# Reading a minibinder's interface with a Streptomyces STAS domain protein

The target, a STAS domain-containing protein from Streptomyces: MRRQPPQGPQLAEPSDSRLVIDVKRTPDGSTALLLTGEFDVHTVNSLSDTIVTLIESDTRCLRLDLSGVTWCDNGSLYTLLGLKEAVGAADGYLALSWTGWPVAQAIARNRLWQLLRR

The starting minibinder, 81 residues long: MTKEELREKLKRLLREYVSRLDIPGGVNVYVVFIAVLKDGRVVFVLLLIFKPDGEEDRRIYREMLRKLAEAVEAYNREAAA

In silico complex, binder last:
Amino acid sequence: MRRQPPQGPQLAEPSDSRLVIDVKRTPDGSTALLLTGEFDVHTVNSLSDTIVTLIESDTRCLRLDLSGVTWCDNGSLYTLLGLKEAVGAADGYLALSWTGWPVAQAIARNRLWQLLRR
Amino acid sequence: MTKEELREKLKRLLREYVSRLDIPGGVNVYVVFIAVLKDGRVVFVLLLIFKPDGEEDRRIYREMLRKLAEAVEAYNREAAA
């Protein structure tokens, strides 16, 4: 059995739990990000880091599947708007392929209908 | 300028504009950073954990986005020269 002494932060998983992001290539050549769990101030950075890494790696066509999101606060929606703008500035697009009920309600409550445009 | 100098300029602009927004409860989660594309261009990424409320805050927010974009565009023009 191999064992090494700790050399610094050794927290194993990059995110806690409350939000899981699955990244998949779709048959049309776009990249799907499937979010499951809570999308809020404590988890939004995980999505942001994932998207930044993807666009730095020359990914440009992103689709967010939010149907697995069980909770969505208002601030995280504004972060989605910022992310959509950043991908657009990189000559790509970020589209919401599925919203699910909590996200749809939050979009309607905040009148952020531009998030649903392609 | 360097990418680090750009990053600091964007942070300064962000702080200046955010100080003019009516942020409820004193909760401030504002992060701006840059993404560096393979062709050398830079885009900015703004993480904003609040909702601009009211016409004045929405106006300030839009001006902030414009100023951040202007700074990045100037950087990209210089880098392409």

The site is mostly helical. Nonpolar target residues such as Val52, Ile55, Ala86 and Ala90 lie alongside the acids Asp49, Glu56, Glu85 and Asp91. The binder meets them with two strands and adjoining loops.

All structures here are computed, and each verdict on binding comes from a predicted score for the interface, not a measurement. Every mutant is built on and compared with the working design, the best so far.

## Mutant 1

What does arginine in place of the binder's Phe33 do?

Prediction: The modelled interaction gets much stronger. On the first strand, phenylalanine rests against target Val52. Arginine keeps that contact and adds a salt bridge to target Asp49, the likely source of the gain. Arg33 is carried forward.

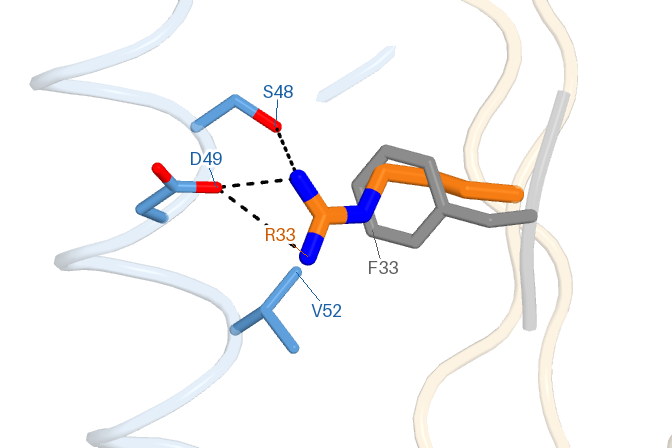
Arginine in place of Phe33 near target Ser48, Asp49 and Val52, with the old side chain gray, the new orange and target residues blue. In every panel, a dashed line is a polar contact in that particular model; the text goes by what most predictions agree on, which may be fewer bonds.

## Mutant 2

What follows from alanines in place of the binder's Asn28 and Ile49?

Prediction: The score is about level, so the working design stays. Both are loop residues. Position 49 loses target Val41 but keeps Gly75, while position 28 begins to graze Val41. Either these contacts matter little or the changes offset each other.

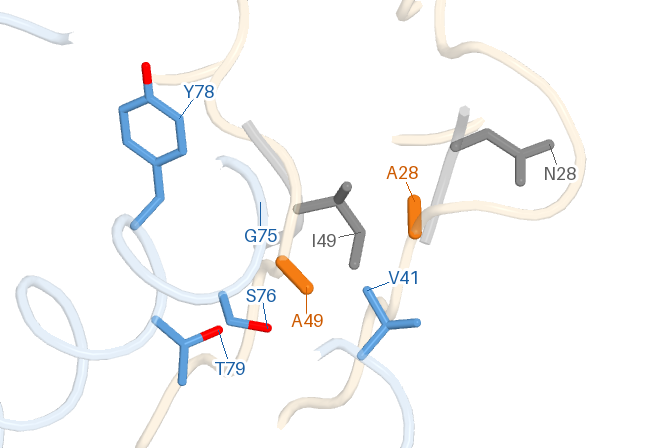
Alanines in place of Asn28 and Ile49, with target Val41, Gly75 and Thr79.

## Mutant 3

How does the binder fare with tryptophans in place of Leu37 and Val43?

Prediction: It is a far poorer predicted binder. The original residues, one on each strand, cover target Ile55, Ala89 and Ala90. The mutant cannot be placed reliably, suggesting that this patch lacks room for one or both large rings.

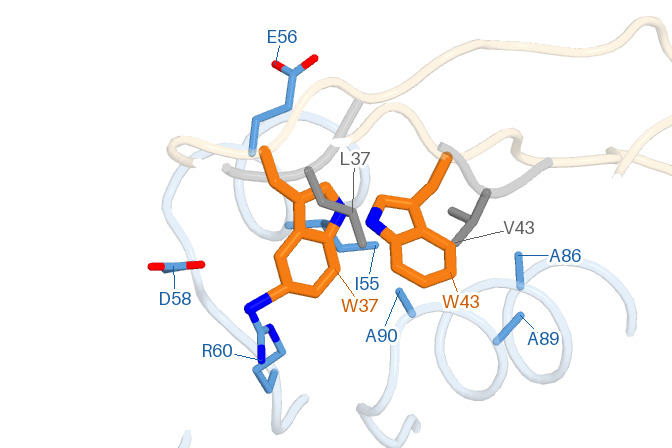
Tryptophans in place of Leu37 and Val43, with target Ile55, Ala89 and Ala90.

## Mutant 4

What about glycine in place of the binder's Leu46?

Prediction: This mutant is far inferior by the score. Leucine only brushes target Gly82, and glycine makes no lasting contact. So small a loss hardly explains the result; flexible glycine may instead destabilize the second strand.

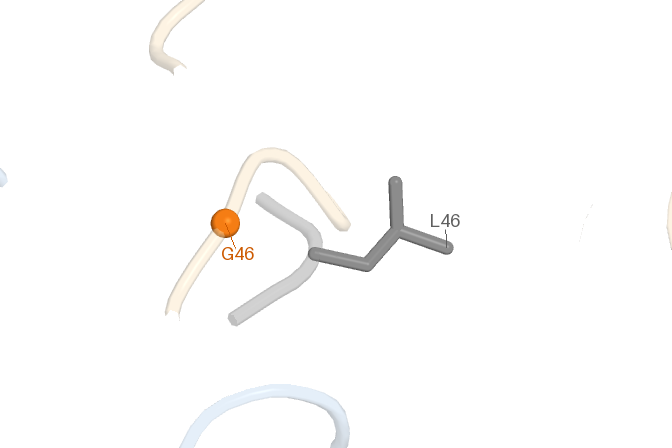
Glycine in place of binder Leu46, with no target residue near enough to draw.

## Mutant 5

What happens to the binder with glycine in place of Ala35 and phenylalanine in place of Arg41?

Prediction: A much weaker binder is expected, and its position on the target is uncertain. Ala35, on the first strand, fits against target Val52, Ile55 and Glu56. Arg41, on the second, pairs with target Asp91 and hydrogen-bonds to the backbone of Ala89. Glycine lacks the methyl group and phenylalanine the polar chemistry, so either could be responsible.

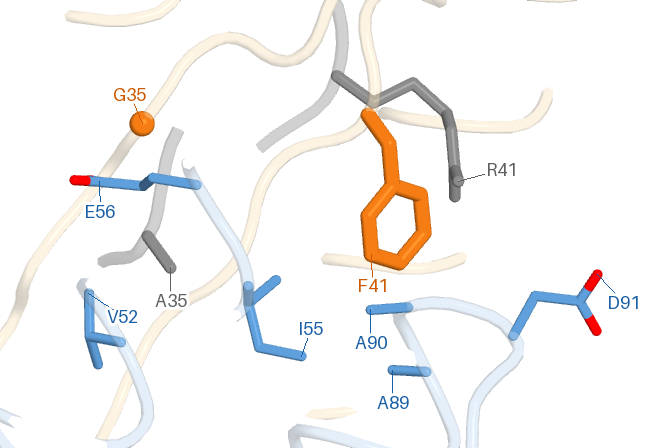
Glycine in place of Ala35 and phenylalanine in place of Arg41, with target Val52, Ile55, Ala89 and Asp91.

## Mutant 6

How do valine in place of Ile34 and tryptophan in place of Phe50 affect the binder?

Prediction: The modelled interaction weakens. Strand position 34 still skims target Val52 and Glu56, and loop position 50 still skims target Tyr78. The contacts do not explain the decline.

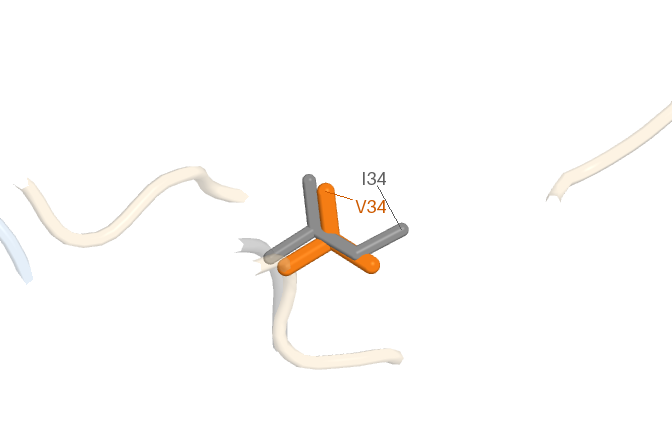
Valine in place of binder Ile34, with no target residue close enough to show.

## Mutant 7

What comes of lysine in place of the binder's Leu65?

Prediction: The result is a better predicted binder. Leucine, on the second helix, has no stable contact with the target. Lysine's long, positive side chain reaches target Glu85, and that salt bridge probably accounts for the improvement. Lys65 joins the working design.

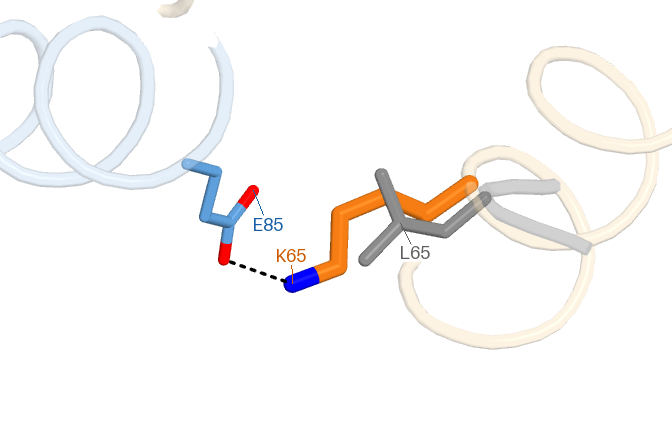
Lysine in place of Leu65, with target Glu85.

## Mutant 8

Where does the binder rank with alanine in place of Val36 and methionine in place of Leu46?

Prediction: It is inferior by the score. Position 36 keeps its backbone hydrogen bond to target Glu56, and position 46 still grazes target Gly82. With contacts unchanged, the cause may lie in how these strand residues support the binder's fold.

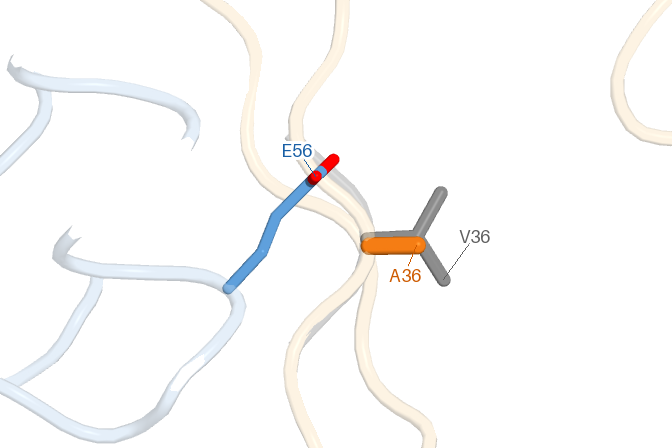
Alanine in place of Val36, with target Glu56.

## Mutant 9

What if the binder has histidine in place of Lys38 and threonine in place of Lys65?

Prediction: Weaker binding is expected. Loop residue Lys38 lies against target Ser57 and Asp58, whereas histidine only brushes Glu56 and Asp58. Short, neutral threonine gives up the bridge to target Glu85. That loss fits mutant 7, though histidine may also contribute.

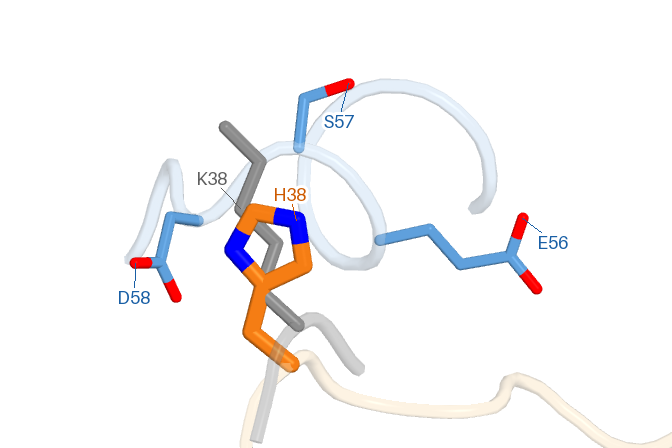
Histidine in place of Lys38, with target Glu56, Ser57 and Asp58.

## Mutant 10

What is the effect of proline in place of the binder's Leu47?

Prediction: The modelled interaction gets far weaker. Leucine sits against target Thr79 and Leu83, and proline holds neither. Lacking a backbone amide hydrogen, proline may also distort the second strand.

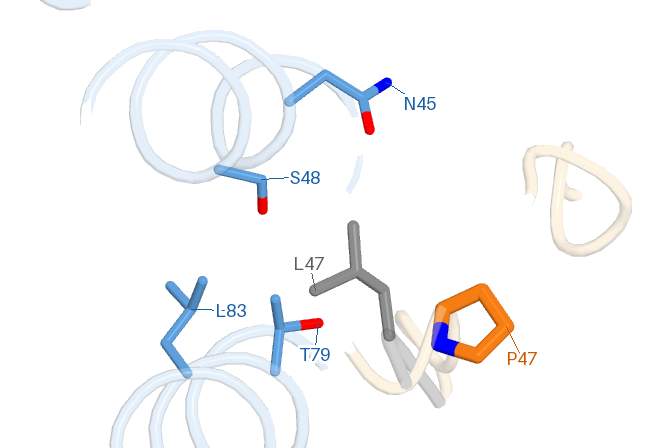
Proline in place of Leu47, with target Asn45, Thr79 and Leu83.

## Mutant 11

How does arginine in place of the binder's Ala35 compare?

Prediction: It makes a much poorer predicted binder. Alanine tucks against target Ile55 and Glu56, while the mutant finds no convincing placement. Despite nearby acids, the space seems too tight for arginine.

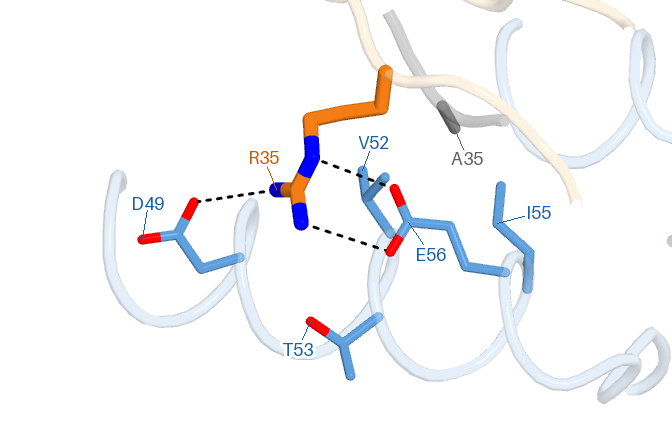
Arginine in place of Ala35, with target Asp49, Val52, Ile55 and Glu56.

## Mutant 12

What results from phenylalanine in place of the binder's Ile34?

Prediction: By the score, the mutant is inferior. Both side chains make only glancing contact with target Val52 and Glu56. Binder Arg33 loses a hydrogen bond to target Ser48, so the ring may disturb the first strand.

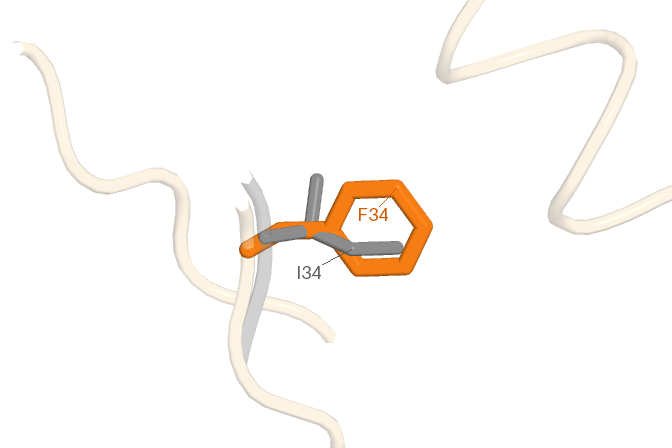
Phenylalanine in place of binder Ile34, with no target residue within drawing range.

## Mutant 13

How does the binder respond to alanine in place of Leu37 and glutamine in place of Ile49?

Prediction: It is expected to be a weaker binder. Alanine scarcely reaches target Ile55 and Ala90, which leucine covers, and glutamine keeps target Val41 but loses Gly75. The binder also shifts on the site. Reduced nonpolar packing is a plausible cause, but neither mutation is tested alone.

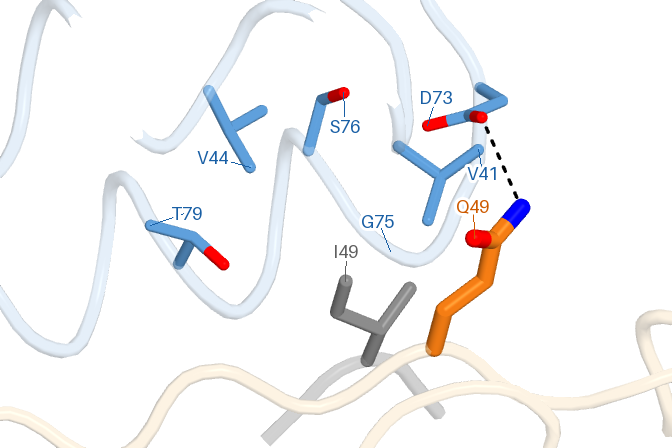
Glutamine in place of Ile49, with target Val41, Gly75 and Thr79.

## Mutant 14

What do alanines in place of the binder's Asn28 and Lys51 do?

Prediction: This mutant is superior by the score. Position 28 has no persistent contact before or after. Loop residue Lys51 lies against target Tyr78 and hydrogen-bonds to the backbone of Asn110; alanine loses that bond, keeps Tyr78 and adds Asn74. Several strand contacts rearrange, so a smaller residue may let the binder settle differently, although credit belongs to the pair. Both alanines are carried forward.

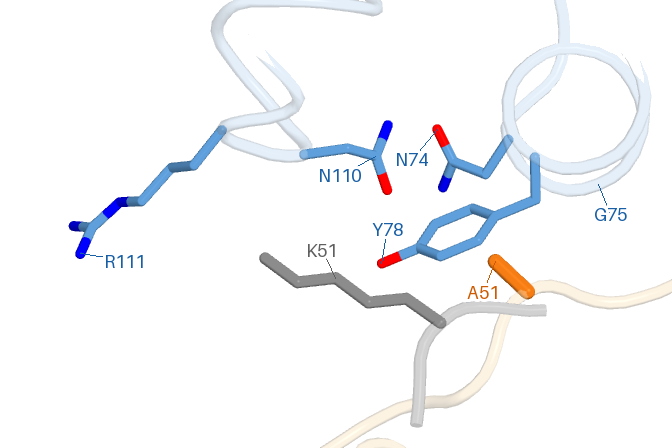
Alanine in place of Lys51, with target Asn74, Tyr78 and Asn110.

## Mutant 15

What about a binder with lysine in place of Arg33 and tyrosine in place of Leu48?

Prediction: It is a poorer predicted binder. Lysine retains the bridge to target Asp49 and hydrogen-bonds to Asn45 and Ser48, but leaves Val52. On the second strand, tyrosine keeps target Tyr78 and the backbone bond to Thr79, but loses Gly75. The added polar contacts apparently do not repay the lost packing.

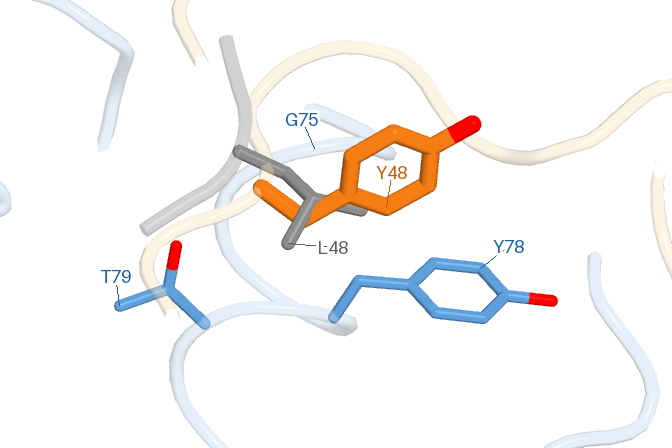
Tyrosine in place of Leu48, with target Gly75, Tyr78 and Thr79.

## Mutant 16

What follows when the binder has glutamate in place of Lys38 and tyrosine in place of Phe44?

Prediction: The modelled interaction is essentially unchanged, and the working design stays. Glutamate keeps the contact with target Ser57 but sits near the like charge of Asp58, which a loop may tolerate. Strand position 44 grazes target Ala86 either way.

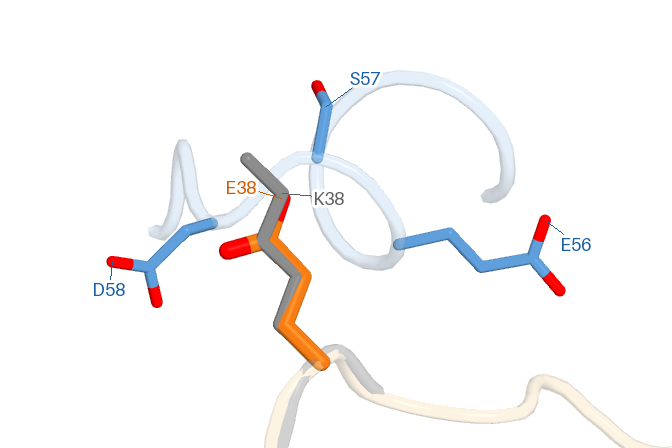
Glutamate in place of Lys38, with target Glu56, Ser57 and Asp58.

## Mutant 17

How does the binder fare with arginine in place of Ile34 and methionine in place of Ala35?

Prediction: Much weaker binding is expected. Position 34 still just brushes target Glu56. Methionine keeps target Val52 and Ile55 and trades Glu56 for Ala86, while binder Leu37 and Leu47 lose contacts. Its bulk may prop the strands off the target, though Arg34 could share the blame.

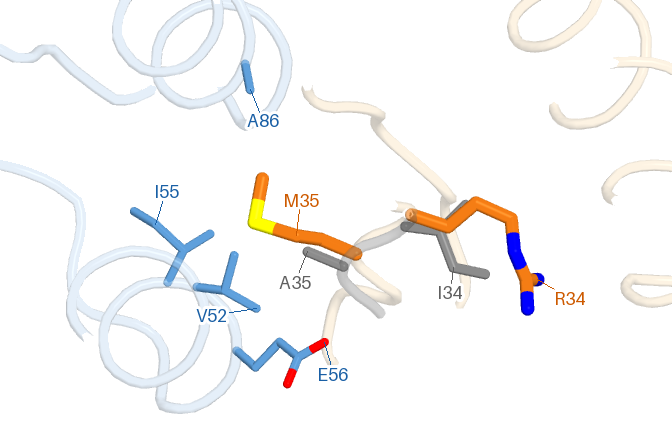
Arginine in place of Ile34 and methionine in place of Ala35, with target Val52, Ile55, Glu56 and Ala86.

## What the target wants from a binder

The best design is mutant 14, carrying Ala28, Arg33, Ala51 and Lys65. It is a far better predicted binder than the start, with a confidently modelled interface.

Its sequence: MTKEELREKLKRLLREYVSRLDIPGGVAVYVVRIAVLKDGRVVFVLLLIFAPDGEEDRRIYREMKRKLAEAVEAYNREAAA

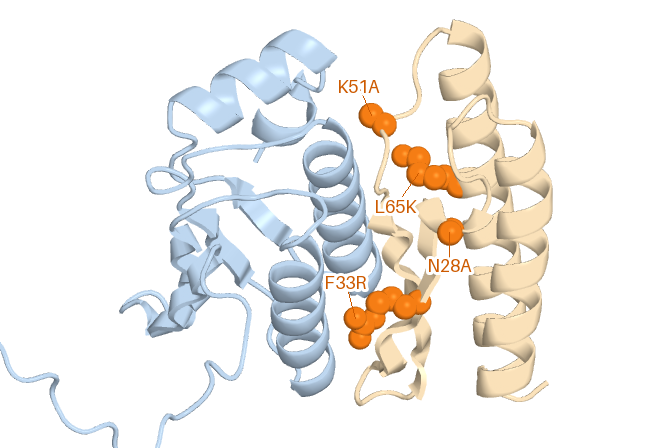
The final complex, target pale blue and binder pale orange, with side chains that differ from the start as orange spheres.

The predictions favor positive side chains that reach target acids: Arg33 to Asp49, while also covering target Val52, and Lys65 to Glu85. Binder Arg41 likewise pairs with target Asp91. Charge seems less important at binder position 38.

They also favor a close nonpolar fit along the binder's strands, with small Ala35 and medium-sized Leu37, Val43 and Leu47, flanked by backbone hydrogen bonds from Val36 and Leu48 to target Glu56 and Thr79. Alanine at 51, tested with alanine at 28, suits the edge by target Tyr78.

The predictions disfavor bulk at binder position 35, paired tryptophans at 37 and 43, glycine at 46 and proline at 47. Ile34 and Leu46 appear worth keeping despite their slight contact with the target, since every mutant that changes either is a poorer predicted binder.